User: How can a binder grip a site that mixes greasy side chains, exposed backbone and charged groups, when burying anything polar means stripping away its water? My target is a bacterial YokE-like PH domain-containing protein, and my binder is a nanobody.

Target: MNEQKLEKQRQNLVERGVLSPDEKLYGSSTINYTEKLVGRIETWNQGGVAIFTDRQVILTKGFSCEYIHIPYSCIKELGKCNQGFFPIGMVITYENRESGEIVTEKISLGKRKKWLQIISEKTGL

Starting nanobody: QVQLQESGGGLVQPGGSLRLSCIASGRTDGLFLMGWFRQVPGKERTFVSGIGIGSGITYYVNSVKGRFTISRDRAKNTVYLQMNSLKPEDTAVYYCAAKDLEILKVYWGQGTQVTVSS

The two are predicted to dock like this:
């Protein structure tokens, strides 16, 4: 995404109230949530987008209009995982700001090395 | 600034088949996810199936796996839901949904009725 498209995306997200007016947008990536089906548990909301800023990672799931805001201060663990045989997975453990619950998400995404490096630098993990 | 138009609904007997279509128009180049929800009167819309537009990865609620197949025609900005082995429980208004990458907005069609009855 070139710099002009990135700034347009940032402005749109600011207008929608997703980002603060002075928040810097590093980029976004389509993601897939890697979930194991266990027994009779249904998992239908497996696609999404990750948004990376100077303050947080924001996750979305499927068609939900909900934004999961993960400030870097809330990230407790960061790691790699496989999705099947492919080394494209990221594991992120964080405290949910709204519920206080500790959540672990396993996601796959392009440019994993770039995004892991950015999160690691912001969190010291 | 994305419009969705469903077609293909109708009346069918149990065990029959229908194929729904959803054509996206407008600023479609940012869409990354399309799919289908359904709604029975008096209840909330529930997810049925979705497909990643670029990836082709498909998603299904468990109750339709093996019976419904979602597919896409990227050139026509169209997604299809092939519904086989239809049951009365599948009776609902089916809505097309699309989500864009740039502003993360979900767009909805106006719905098409599917009725499975003897």

Expert: It has to fit the nonpolar surface while giving buried polar groups new partners. All structures and outcomes here are computed predictions about the interface, not measurements. Numbering runs sequentially along each chain, with no antibody scheme.

User: Do K to R at position 99 and L to F at position 101 do anything to binding at all?

Expert: Yes, they are predicted to strengthen it greatly, and this becomes the running best. In CDR3, R99 keeps lysine's hydrogen bonds to the backbone of target G62 and S64 and its contact with F63. F101 keeps leucine's contacts with target Q9, T30 and V49 and adds M1, S28 and S29, although binder L104 leaves target I51. The ring's wider coverage may help, but neither change is tested alone.

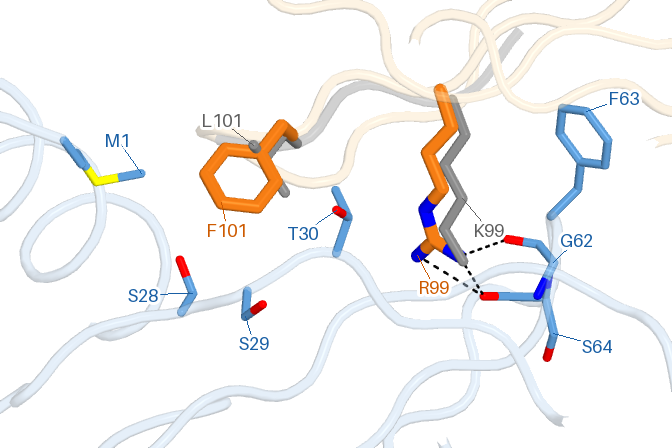
K to R at position 99 and L to F at position 101 near target S28, T30 and F63, with old side chains gray, new ones orange and target residues blue. Only one of the repeated predictions is pictured each time, with dashes for its possible hydrogen bonds; the discussion ignores those that don't recur across predictions.

User: With F to L at position 32 and L to I at position 33, is it a poorer binder than the running best?

Expert: Yes, a much poorer one in the prediction. These CDR1 residues still touch target T30, G48 and V49, and G62 and F63, respectively. However, binder Y59 loses its hydrogen bond to target N32 and its contact with G47, suggesting that the new shapes disturb the fit nearby.

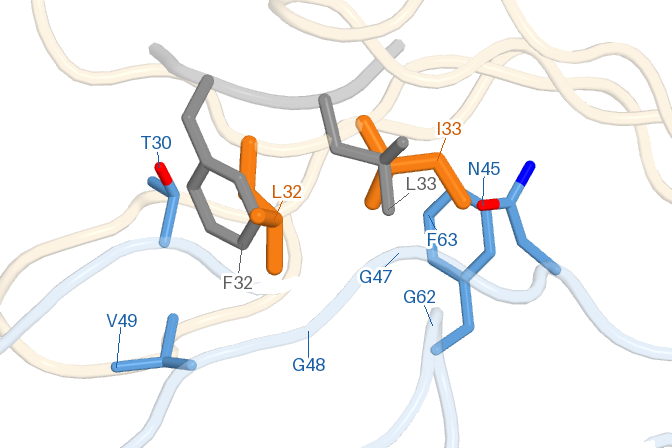
F to L at position 32 and L to I at position 33, near target T30, V49 and F63.

User: Is E to V at position 102 worth pursuing?

Expert: Yes, it is predicted to bind better and is carried forward. This CDR3 residue gives up a salt bridge with target K5 but now rests against K8 and Q9, keeping its backbone hydrogen bond to Q9. Nonpolar contact along this helix may be worth more than a charge pair competing with water.

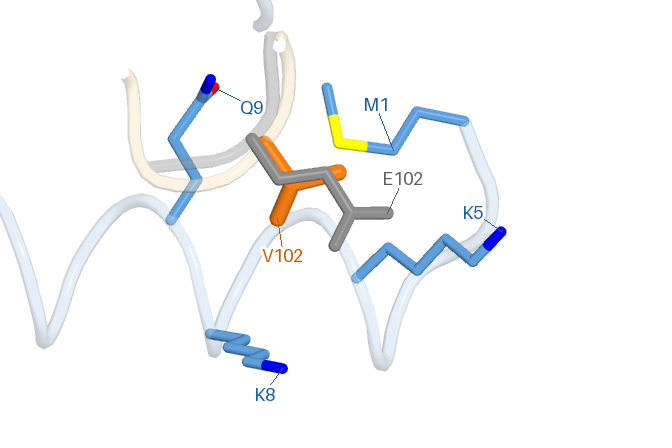
E to V at position 102, near target K5, K8 and Q9.

User: What is the expected outcome of G to Y at position 35?

Expert: Probably greatly diminished binding. This CDR1 glycine only grazes target F63, and the variant cannot be placed reliably on the target. There may be no room for a ring.

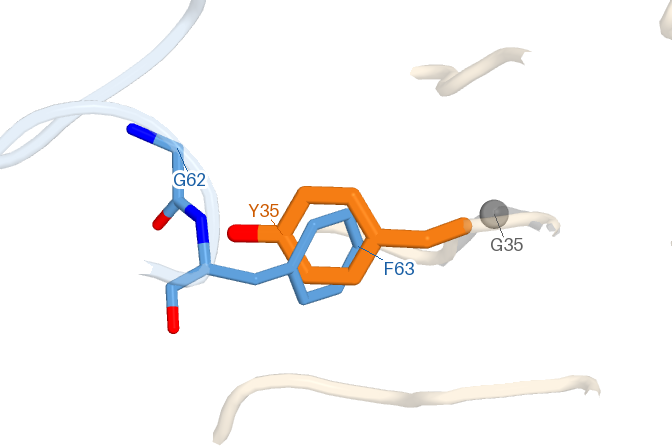
G to Y at position 35, overlaid on the earlier design's pose near target G62 and F63.

User: Tell me whether L to W at position 104 and K to W at position 105 leave binding better or worse.

Expert: Far worse, as modelled. In CDR3, L104 lies against target V49 and Y67, while K105 just brushes R16. No dependable binding arrangement emerges with two tryptophans, perhaps because of their bulk.

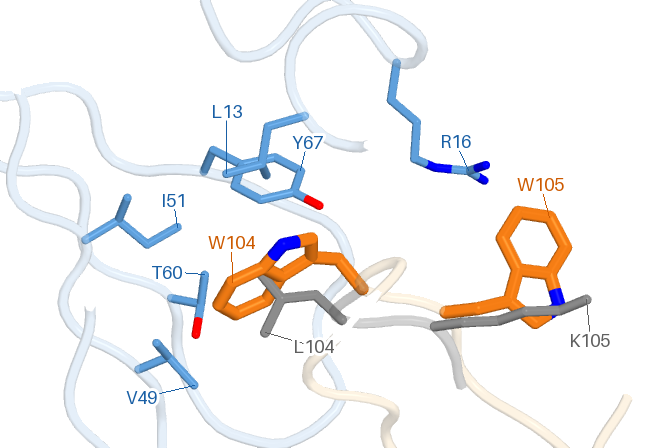
L to W at position 104 and K to W at position 105, near target R16, V49 and Y67.

User: Do G to F at position 35 and R to L at position 99 leave binding intact?

Expert: No, they severely impair predicted binding and leave the pose uncertain. Leucine's side chain cannot replace arginine's hydrogen bonds to target G62 and S64, and phenylalanine may crowd target F63. Either could be responsible.

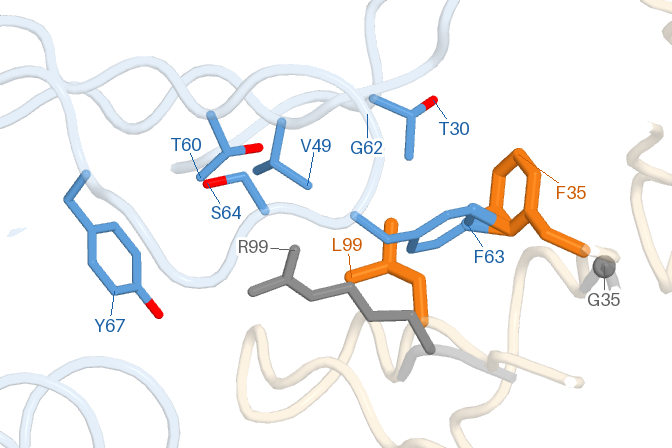
G to F at position 35 and R to L at position 99, near target G62, F63 and S64.

User: Do A to I at position 97 and F to N at position 101 affect binding at all?

Expert: Yes, they are predicted to weaken it sharply, with no trustworthy pose. Isoleucine adds bulk where CDR3's A97 meets target F63, while polar asparagine is probably a poor substitute for a ring covering target S28, S29, T30 and V49.

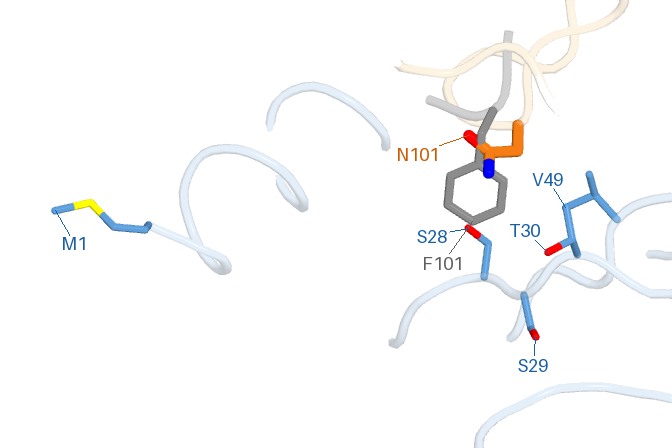
F to N at position 101, near target S28, T30 and V49.

User: Is the design with A to R at position 97 and V to I at position 106 a poorer binder?

Expert: Yes, it is expected to be far poorer. Both original CDR3 residues touch target F63, and the variant's placement is unresolved. Larger side chains, one of them charged, plausibly fit badly around that ring.

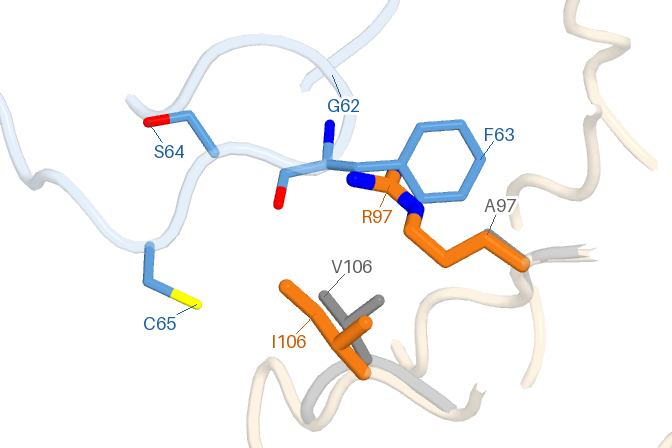
A to R at position 97 and V to I at position 106, overlaid on the earlier design's pose near target F63.

User: Is A to S at position 97 worth pursuing?

Expert: No, it is predicted to bind much worse, without a reliable pose. Serine adds only a hydroxyl to the alanine touching target F63, which suggests that this spot tolerates little extra polarity or size.

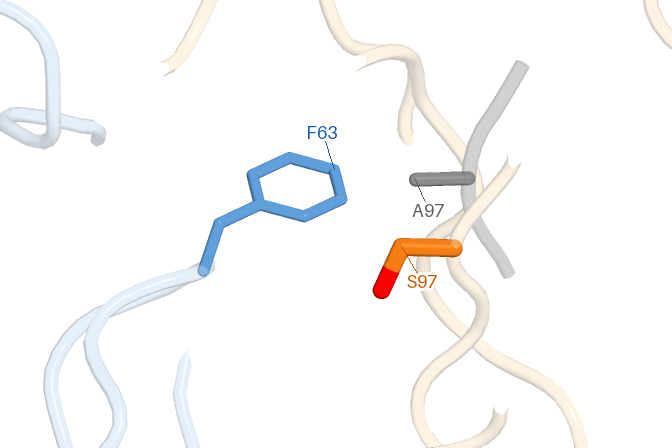
A to S at position 97, near target F63.

User: What should I expect from F to Y at position 101 and V to L at position 102?

Expert: Probably diminished binding, by the prediction. Both backbone hydrogen bonds to target Q9 survive, but Y101 loses the ring's contacts with target M1, S28, S29, T30 and V49, and L102 loses K8. A new hydrogen bond from binder Y59 to the backbone of target G47 apparently fails to compensate.

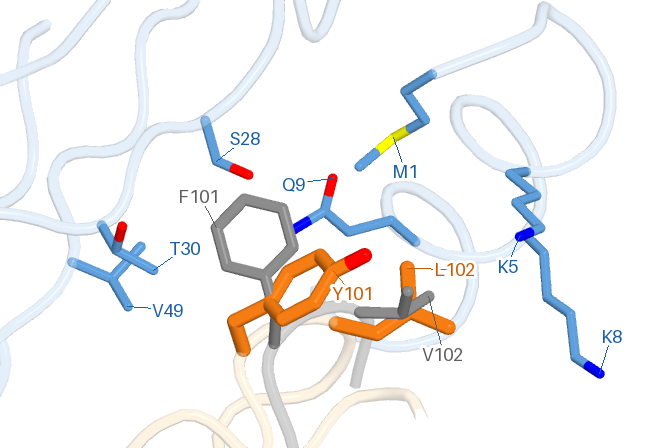
F to Y at position 101 and V to L at position 102, near target K8, Q9 and T30.

User: Is binding better or worse with L to T at position 33 and A to F at position 98?

Expert: Much worse in the model, which finds no convincing complex. Threonine offers target G62 and F63 less nonpolar surface than leucine does. CDR3's A98 scarcely reaches target F63, and a ring there might distort the binder's loop.

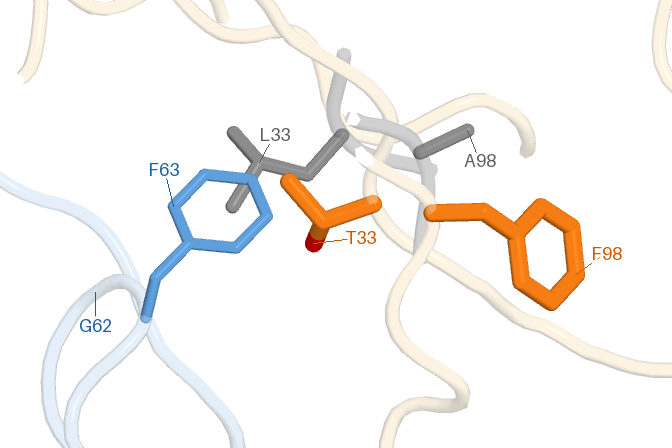
L to T at position 33 and A to F at position 98, near target G62 and F63.

User: Do R to K at position 99 and I to V at position 103 leave binding intact?

Expert: No, they impair predicted binding. K99 retains the interactions with target G62, F63 and S64. In CDR3, V103 keeps isoleucine's contacts with target N12 and R16 and adds K8. These contacts do not explain the decline.

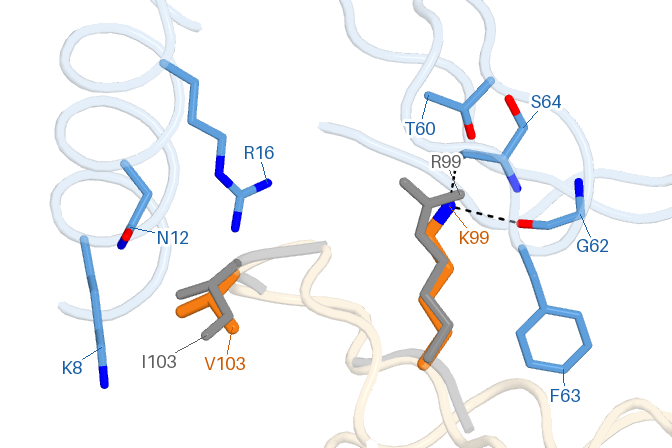
R to K at position 99 and I to V at position 103, near target N12, R16 and F63.

User: Do D to Y at position 29 and V to T at position 106 do anything to binding?

Expert: Yes, computed binding weakens greatly. In CDR1, D29 skims target K5, while Y29 finds no lasting partner. T106 still touches target F63, and both it and binder R99 gain hydrogen bonds to that residue's backbone, while binder V102 loses packing against target Q9. Burying a hydroxyl may cost more than the new bonds repay, though the cause is not isolated.

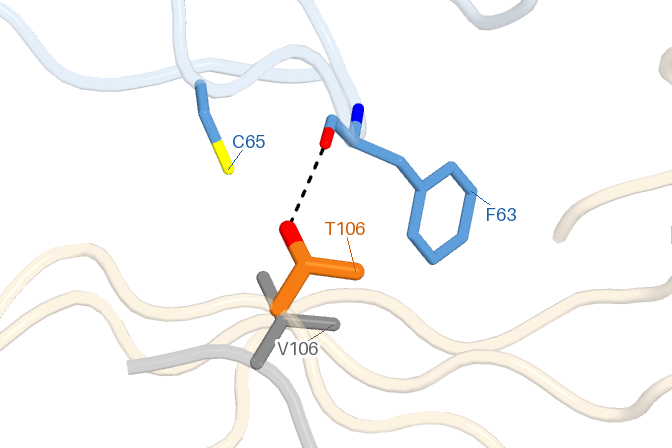
V to T at position 106, near target F63 and C65.

User: Do L to F at position 33 and I to P at position 57 make a poorer binder?

Expert: Yes, a far poorer one, as predicted. F33 keeps leucine's contacts with target G62 and F63. In CDR2, I57 lies against target W44, whereas P57 only grazes N32. Lost packing, proline's constrained backbone or crowding by the ring could each contribute.

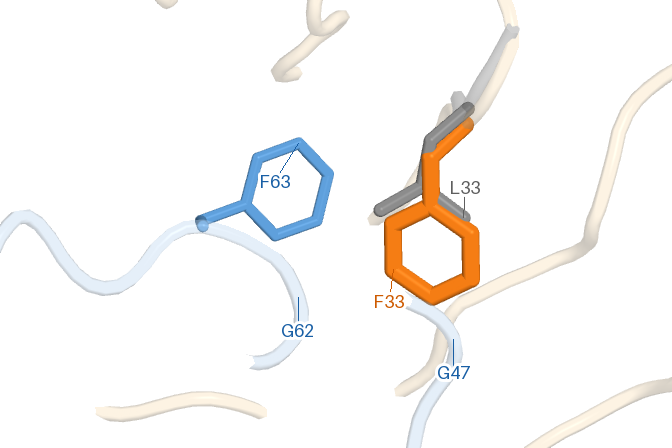
L to F at position 33, near target G47, G62 and F63.

User: Is R to Q at position 99 worth pursuing?

Expert: No, predicted binding is much worse, and the pose is uncertain. Arginine and lysine both hydrogen-bond to the backbone of target G62 and S64. Glutamine is shorter and neutral, so reach, positive charge or both probably matter.

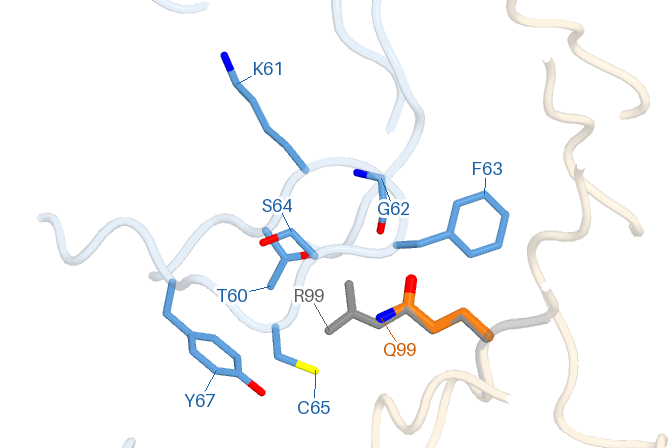
R to Q at position 99, near target G62, F63 and S64.

User: What is the expected outcome of I to Q at position 103?

Expert: Probably diminished binding. The residue's backbone still hydrogen-bonds to target R16, but its packing against N12 disappears. A branched nonpolar side chain seems to fit this helix better.

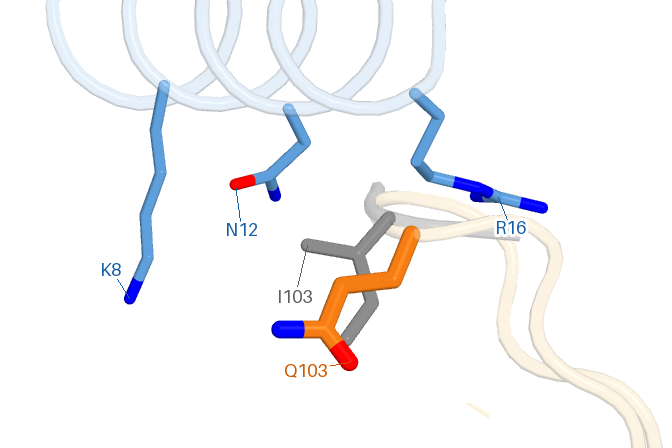
I to Q at position 103, near target K8, N12 and R16.

User: Tell me whether G to M at position 52 and S to D at position 55 leave binding better or worse.

Expert: Better, according to the prediction, making this the running best. Neither original CDR2 residue holds a consistent contact. Now M52 rests on target G47, where the lack of a side chain allows close approach, and D55 hydrogen-bonds to target N32, whose amide suits a carboxylate. Either or both may supply the gain.

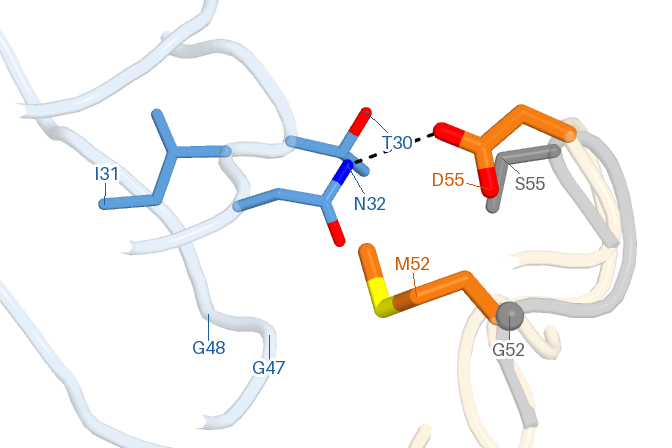
G to M at position 52 and S to D at position 55, near target N32 and G47.

User: Do L to S at position 33 and F to S at position 101 leave binding intact?

Expert: No, they badly impair modelled binding, leaving no credible pose. Small polar serines presumably cannot replace leucine against target G62 and F63, or phenylalanine across the target patch around T30 and V49.

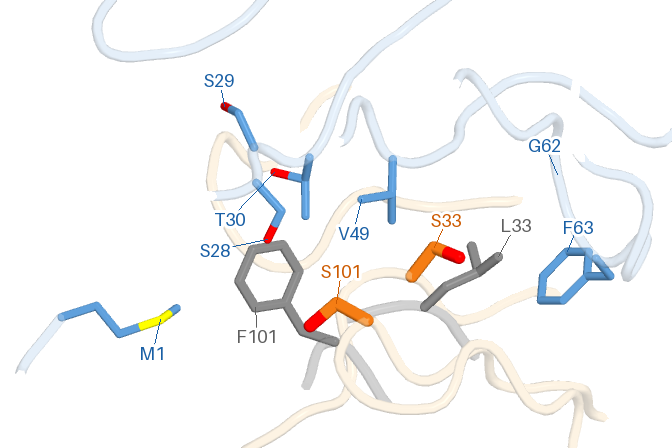
L to S at position 33 and F to S at position 101, near target T30, V49 and F63.

User: Which design comes out best overall?

Expert: The one combining K to R at position 99, L to F at position 101, E to V at position 102, G to M at position 52 and S to D at position 55. It is predicted to bind far better than the start, with a confidently modelled interface.

Its sequence: QVQLQESGGGLVQPGGSLRLSCIASGRTDGLFLMGWFRQVPGKERTFVSGIMIGDGITYYVNSVKGRFTISRDRAKNTVYLQMNSLKPEDTAVYYCAARDFVILKVYWGQGTQVTVSS

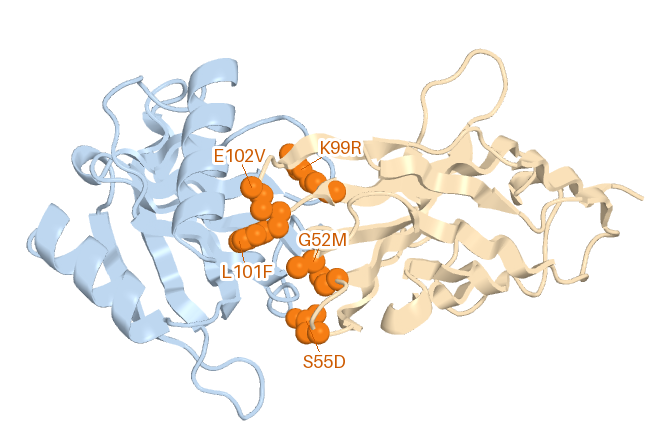
The whole final complex, with the target pale blue, the binder pale orange and side chains that differ from the start as orange spheres.

User: So what does this target want from a binder?

Expert: The predictions favor a snug nonpolar pocket for target F63, formed by binder L33, F37, A97 and V106, with glycine kept at position 35. Beside it, they favor a long, positive side chain at position 99 to bond with the target loop's backbone.

Over the target's strands, they favor the binder's hydrophobic F32, F101 and L104. Along its helix, they favor the branched nonpolar V102 and I103, whose backbones bond to target Q9 and R16. In CDR2, M52, D55 and Y59 supply packing and hydrogen bonds around target G47 and N32.

They argue against added bulk or polarity around target F63, a neutral residue at position 99, and polar replacements at positions 101 and 103. The warnings for positions 35, 97, 99 and 103 rest on single changes, while the others come from pairs and are less certain.